# Fitting a nanobody to the surface of a UBP-type domain

The surface this nanobody covers combines aromatic side chains on β-strands with neighbouring loops rich in arginine and lysine. It belongs to a UBP-type domain-containing protein, and the sequence shown may be just one domain of it. All structures and binding effects described here are computed, not measured.

Target sequence: MFHKKKQCKHFKNITNTVSPKTQGCEECEKEGNTWNSLRMCLDCGHVGCDRASSGKHAEEHFKKTKHPIMVELPEKRWSWCYIHDSYY

Starting nanobody: QVQLVESGGGVVQPGRSLRLSCAASGFTISEGLMGWYRQAPGKQRELVAYINSNNGIIRYADSVKGRFTISRDNSKNTMYLQMNSLKPEDTAVYYCARTVIGPGSKTYWGQGTQVTVSS

Predicted structure:
């Protein structure tokens, strides 16, 4: 706790009740493409592929929606804020 | 360049203990996400424990909670896994791993160290 990095202000509205909308990257499944790893938007449950994937759909989702916080799937080991460019 | 070297594996009887070490170079273990994984023959590699240094969270797989303890010594740039009350189902190759965290991620793996628990 005492050496724990504080979450940024964009976590204020995150309720931790959001469930993933799809099993894989939503866009890649429709396109028939593959991904490196997955992220879930903590505002709405969108599941998109990461920046190392060809589609970069989690970041594209941020660009379209301005939803700033995603979590790593499947183990939810860390979160990322696209506005602060920082992980938690 | 990132290197991870595991040591401390061996053959032990059920109920005994082992301590694994992961010596890291090319990065500072006090930053980022470090973890232990294991892979038994014919099974997928599974998470055993991790430390997220940014939020201070340590998590364990349910199968090892209360028996295994992850820790680190930043002055030696080394992560540890203390494994107590070992069971035959703990038999696996144990890997330490570093995950570079961000909107794109990459995991670096050590070579692994064998742990065998048998009578």
């Amino acid at each position: 706790m005492f050496h724990k990095k504080k979450q940024c202000k964009h976590f204020k509205n995150i309720t931790n009740t959001v469930s993933p909308k799809t099993q894989g990257c939503e866009e890649c499944e429709k396109e028939g493409n593959t991904w490196n790893s997955l992220r879930m938007c903590l505002d709405c449950g969108h599941v998109g592929c990461d920046r190392a994937s060809s589609g970069k759909h989690a970041e594209e989702h941020f660009k379209k929606t301005k939803h700033p916080i995603m979590v790593e799937l499947p183990e939810k080991r860390w979160s990322w804020c696209y506005i602060h460019d920082s992980y938690y | 360049q990132v290197q991870l070297v595991e040591s401390g594996g061996g053959v032990v009887q059920p109920g005994r203990s082992l301590r694994l070490s992961c010596a890291a170079s090319g990065f500072t273990i006090s930053e980022g996400l470090m973890g232990w994984y294991r892979q038994a023959p014919g099974k997928q590699r599974e998470l055993v424990a991790y430390i997220n240094s940014n939020n201070g969270i340590i998590r364990y797989a349910d199968s090892v909670k209360g028996r295994f303890t992850i820790s680190r010594d930043n002055s030696k740039n080394t992560m540890y896994l203390q494994m107590n009350s070992l069971k035959p189902e703990d038999t696996a190759v144990y890997y330490c791993a570093r995950t570079v965290i961000g909107p794109g991620s990459k995991t670096y793996w050590g070579q692994g160290t064998q742990v065998t628990v048998s009578s």

Numbering runs sequentially along each chain and follows no antibody scheme. In the starting model, the binder's CDR3 lies across target W78, W80 and Y87 and reaches R39, D50 and R51. CDR2 meets target K4, K5 and Y87, while binder L33, Y37, Y50 and N52 gather around target R77.

Each mutant is built from the current lead and compared with it. At the outset, that is the starting nanobody.

## CDR3 and the aromatic patch

The first mutation is I to L at position 101, where the binder's isoleucine rests against target W78 and Y87. Under this mutation, predicted affinity for the target goes down. The mutant cannot be placed reliably on the target, so its contacts are unknown. Leucine matches isoleucine in size and is similarly hydrophobic but branches farther from the backbone, which suggests that shape matters here.

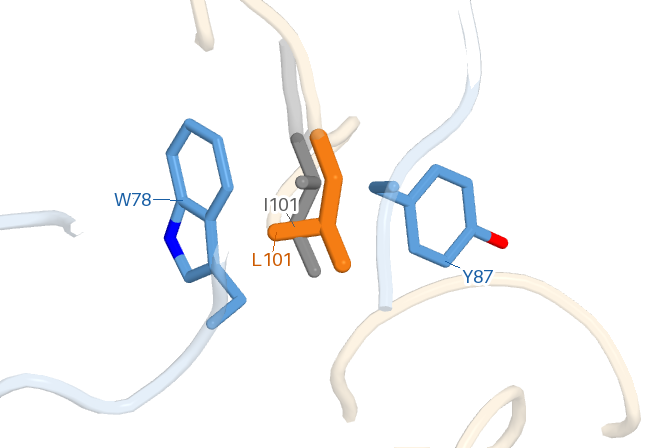
I to L at position 101 beside target W78 and Y87, with the old side chain gray, the new one orange and target residues blue. Throughout, dashed lines are the polar contacts of just the one model drawn; the description keeps to bonds found in a majority of the models.

The next mutant combines I to S at position 101 with G to I at position 102. Binder I101 touches target W78 and Y87, and the G102 backbone hydrogen-bonds to target R39. The pair is worth a look, because it is predicted to impair binding severely. No dependable model of the complex emerges. Serine may cover the aromatic rings poorly, or isoleucine may restrict a turn that glycine allows, and the two effects cannot be separated.

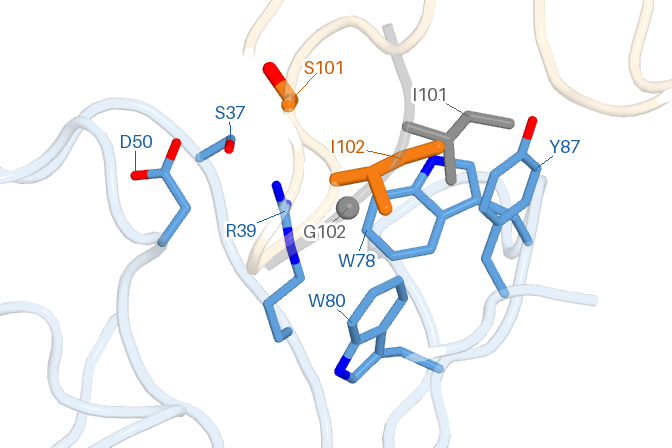
I to S at position 101 and G to I at position 102, near target R39, W78, W80 and Y87.

## CDR1 and CDR2, from target R77 to the N-terminus

L to I at position 33 comes together with N to P at position 55. Binder L33 lies against target R77, and binder N55 against target K4. This variant probably binds the target worse, according to the prediction. Its placement is uncertain. Proline removes a backbone NH and could distort the CDR2 turn, though neither mutation is tested alone.

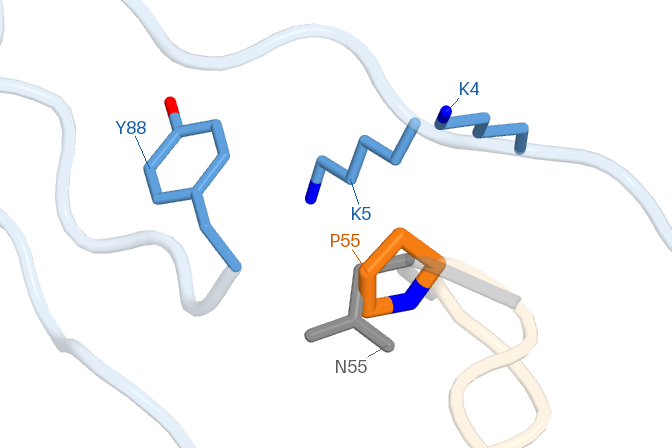
N to P at position 55, with target K4, K5 and Y88.

N to W at position 52 replaces a binder residue that hydrogen-bonds to the backbone of target R77. The predicted affinity marks a decline from the current lead. The new contacts cannot be read with confidence, but a bulky indole is unlikely to reproduce the close polar contact of a small amide.

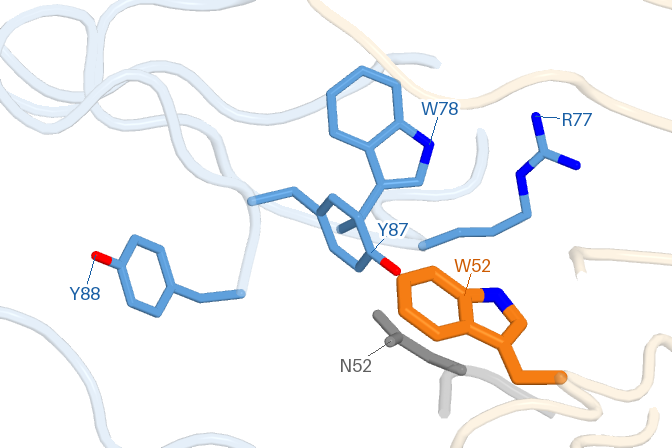
N to W at position 52, with target R77, W78, Y87 and Y88.

N to D at position 55 puts a negative charge on the binder residue that leans on target K4. For predicted binding, the mutation is essentially inconsequential, and it is not kept. D55 only grazes target F2, H3 and K4, forming no salt bridge. Hydrogen bonds also disappear from binder G32, N52 and N54 to target Y87, R77 and K5, respectively. A nearby lysine is evidently no guarantee that an acid will find a partner.

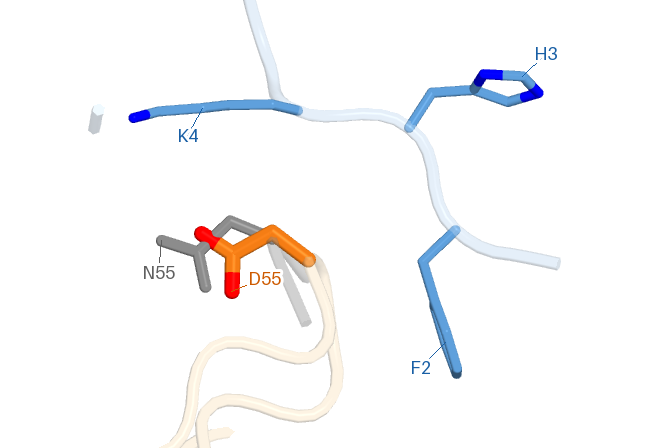
N to D at position 55 near target F2, H3 and K4, with the old binder laid onto the new pose.

L to F at position 33 and Y to R at position 50 alter two binder residues that flank target R77. Together they are expected to weaken the complex. The model settles on no trustworthy arrangement. The new arginine may be repelled by target R77, and phenylalanine may be too large for its place.

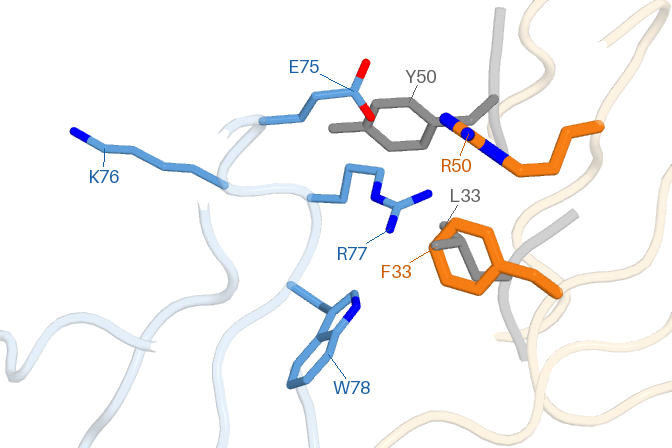
L to F at position 33 and Y to R at position 50, with target E75, K76, R77 and W78.

## Along CDR3 and its CDR1 neighbour

S to T at position 105 adds a methyl group to a binder serine that hydrogen-bonds to target R39 and, through its backbone, to target D50. Under this mutation, predicted affinity holds steady, and the current lead stays. T105 trades those bonds for contact with target W78, and binder T99 gains a hydrogen bond to target R77. Binder G102 and P103 give up contacts with target R39, R51 and W80. The gains and losses may roughly cancel.

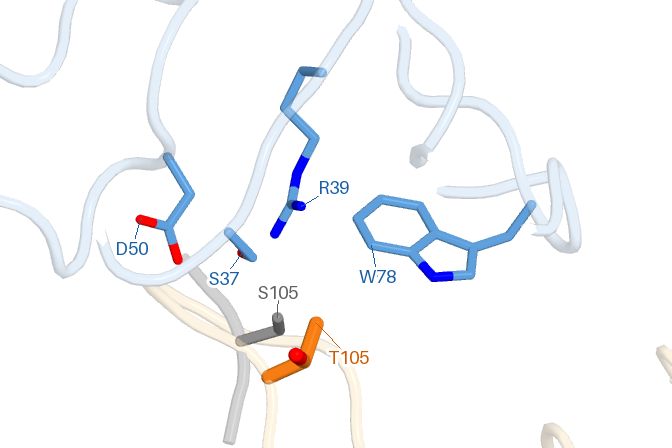
S to T at position 105, with target S37, R39, D50 and W78.

L to E at position 33 is paired with P to F at position 103. Binder L33 touches target R77, while P103 nestles against target R51 and W80 and shares a backbone hydrogen bond with R51. This pair deserves attention because it greatly impairs modelled binding. Without a reliable structure, the cause is open: it could be lost hydrophobic packing at 33, a reshaped CDR3 tip, or both.

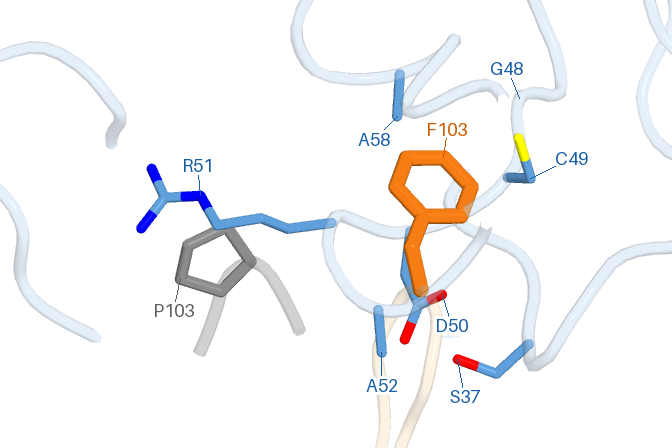
P to F at position 103 near target D50, R51 and A52, with the mutant laid onto the earlier design's pose.

Another mutant joins L to F at position 33 with T to I at position 99. Binder L33 sits against target R77, which binder T99 only brushes. The prediction is that this variant probably binds worse. Its contacts are unresolved. Both mutants carrying F33 fall behind, which hints at crowding, although each has a second mutation that could be responsible.

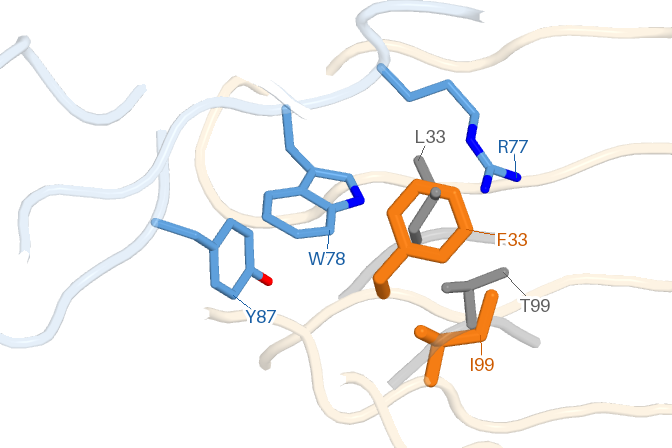
L to F at position 33 and T to I at position 99, with target R77, W78 and Y87.

G to M at position 102 adds a long side chain where the binder backbone hydrogen-bonds to target R39. Computed affinity shows no real departure from the current lead, so glycine stays. M102 makes only glancing contact with target W80, and hydrogen bonds are lost from binder G32 to target Y87 and from binder P103 to target R51. Glycine thus appears replaceable, but methionine seems to find little to hold.

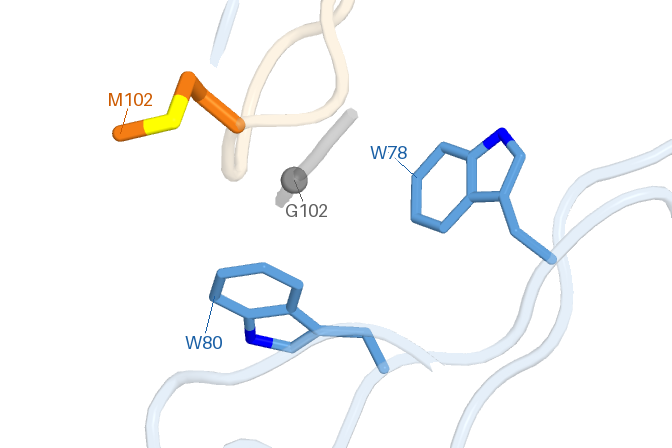
G to M at position 102, with target W78 and W80.

## Around target R77 and R39

Y to E at position 50 arrives with N to I at position 54. Binder Y50 lies against target R77, and binder N54 both touches and hydrogen-bonds to target K5 and Y87. For predicted binding, the pair makes little difference and is not carried forward. E50 forms a salt bridge with target R77, while I54 retains only packing against target Y87. Binder G32 and Y37 also lose their hydrogen bonds to the target. The salt bridge may simply offset these losses.

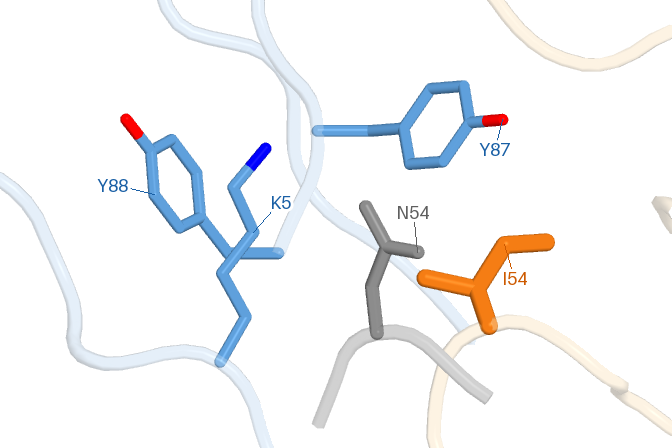
N to I at position 54, with target K5, Y87 and Y88.

S to D at position 105 makes an acid of the binder serine that bonds to target R39 and D50. The mutation is expected to leave the complex about as stable as before, and serine is retained. D105 forms a salt bridge with target R39 and touches W78, while several other contacts rearrange. It also sits near target E72, so repulsion between like charges may cancel the attraction.

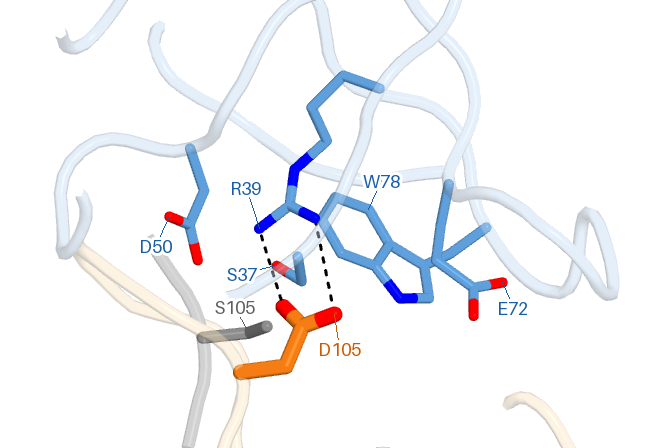
S to D at position 105, with target R39, D50, E72 and W78.

L to I at position 33 now accompanies G to D at position 104. Binder L33 contacts target R77, and G104 skims target R39, D50, R51 and A52. Under these mutations, predicted affinity goes up, and this mutant becomes the current lead.

I33 touches both R77 and W78 of the target, and D104 rests on target A52 and hydrogen-bonds to its backbone. Binder T99 gains a hydrogen bond to target R77 and I101 reaches target W80, although G102 and P103 lose some contacts. Either mutation could supply the gain. I33 also appears in the earlier, poorer mutant with P55, so its company seems to matter.

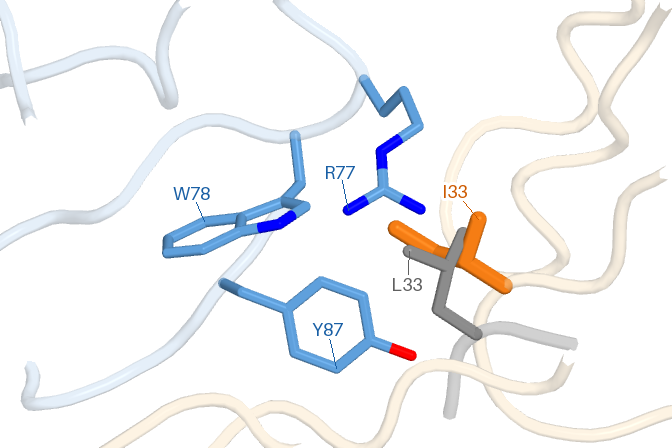
L to I at position 33, with target R77, W78 and Y87.

On this new background, I to Q at position 33 and Y to Q at position 50 introduce two flexible amides. Both original binder residues contact target R77, and I33 also meets target W78. This variant is predicted to bind far worse. No convincing bound arrangement is found. A plausible reading is that glutamines cannot replace the firm, largely nonpolar surface that isoleucine and tyrosine offer together.

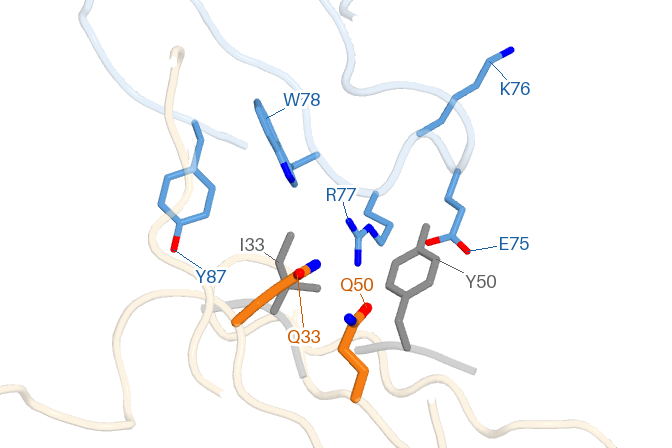
I to Q at position 33 and Y to Q at position 50, with target E75, R77, W78 and Y87.

## The CDR2 edge

N to S at position 55 shortens a binder side chain that, in the current lead, rests against target Y88. The predicted affinity marks an improvement, and S55 joins I33 and D104 in the current lead. The serine only lightly touches target K4, K5 and Y88, so the contacts do not explain the gain. A small, neutral residue may suit this turn better than asparagine, aspartate or proline.

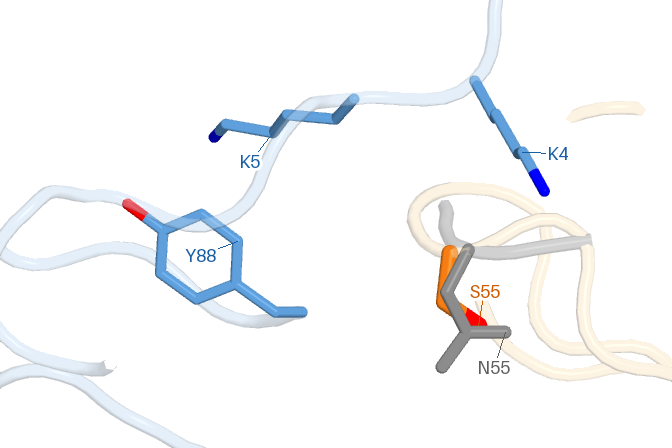
N to S at position 55, with target K4, K5 and Y88.

## CDR3 between target R77 and R51

T to E at position 99 replaces a binder threonine that now touches target R77 and hydrogen-bonds to it. For predicted binding, the mutation is very harmful. Yet E99 stays against target R77 and forms a salt bridge with it, and binder G102 and P103 regain contacts with target R39, R51 and W80. Binder D104 loses its bond to target A52. These contacts do not account for so large a drop. One possibility is that stripping water from the carboxylate costs more than the salt bridge returns.

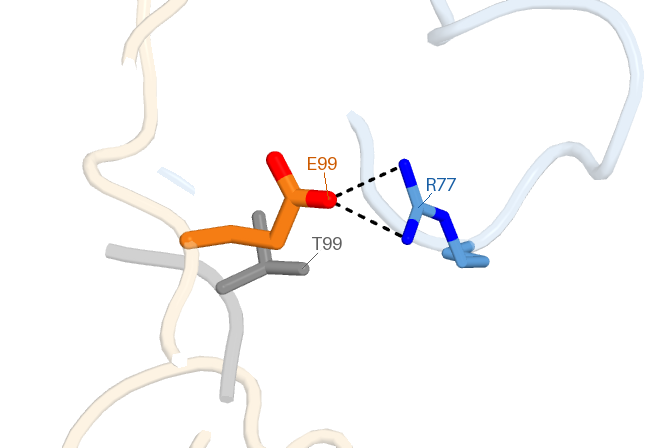
T to E at position 99, with target R77.

I to E at position 33 and P to D at position 103 place acids near two target arginines. Binder I33 lies against target R77 and W78, and P103 against target R51. The pair is expected to weaken the complex greatly. The resulting geometry is too uncertain to interpret. As with the earlier pair at these positions, lost packing or lost loop rigidity may be to blame, and opposite charges do not appear to compensate.

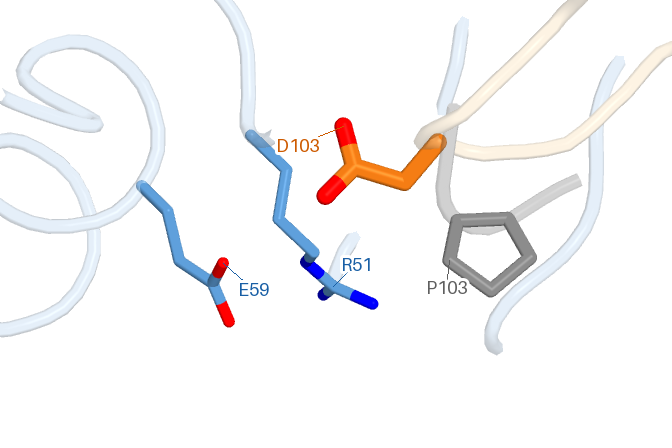
P to D at position 103 near target R51 and E59, with the mutant laid onto the earlier design's pose.

I to P at position 101 changes the binder residue that covers target W78, W80 and Y87. It is worth a look, because it greatly improves predicted binding, and the mutant becomes the current lead.

P101 keeps contact with target W78 and Y87. The binder's G102 backbone again bonds to target R39, and P103 recovers its backbone bond to target R51 and its packing against W80, while D104 leaves target A52. The same contacts return with E99, so they cannot be the whole explanation. Proline may hold CDR3 in a suitable shape while still presenting a nonpolar face, a combination that neither leucine nor serine would offer.

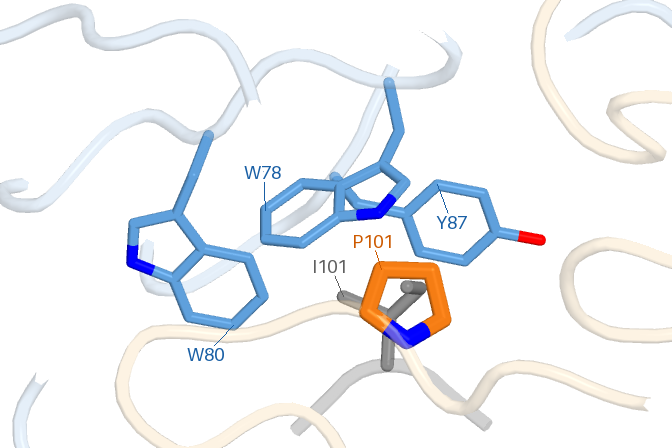
I to P at position 101, with target W78, W80 and Y87.

## The interface as a whole

The best design carries L to I at position 33, N to S at position 55, I to P at position 101 and G to D at position 104. It is predicted to bind far better than the starting nanobody, and its interface is modelled with confidence.

Final nanobody: QVQLVESGGGVVQPGRSLRLSCAASGFTISEGIMGWYRQAPGKQRELVAYINSNSGIIRYADSVKGRFTISRDNSKNTMYLQMNSLKPEDTAVYYCARTVPGPDSKTYWGQGTQVTVSS

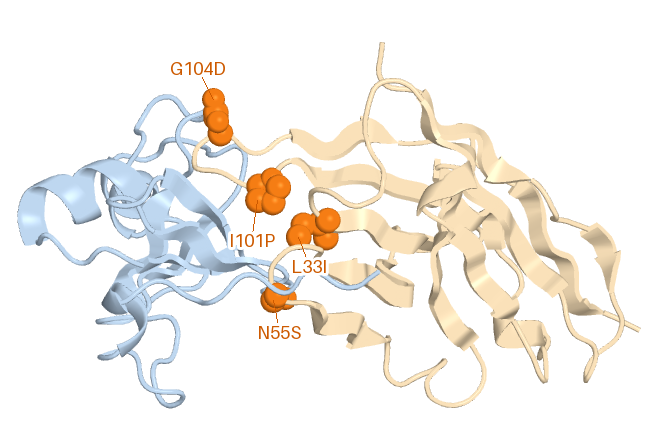
The whole final complex, with the target pale blue, the binder pale orange and the side chains that differ from the start as orange spheres.

The predictions favor compact nonpolar side chains over target W78 and Y87: proline at binder position 101 and isoleucine at 33, though the isoleucine is never tested alone. At the CDR3 tip, the favored design uses the backbones of G102 and P103 to bond to target R39 and R51. P103 also packs against target R51, W80 and Y82, with binder D104 alongside R51.

Around target R77, the predictions favor keeping the binder's neutral Y37, Y50, N52 and T99, which supply packing and hydrogen bonds. In the CDR2 turn, N54 links target K5 and Y87, and a small serine does best at 55. Positions 102 and 105 tolerate some change, without predicted benefit.

The clearest things to avoid are leucine at 101, tryptophan at 52 and especially glutamate at 99. Aromatic or polar residues at 33 and replacements for P103 also look unfavorable, although that evidence comes only from double mutants. Despite the many basic residues on this surface, no mutant that gains a modelled salt bridge improves on its lead. The predictions point instead toward close fit and a CDR3 held in the shape the target accepts.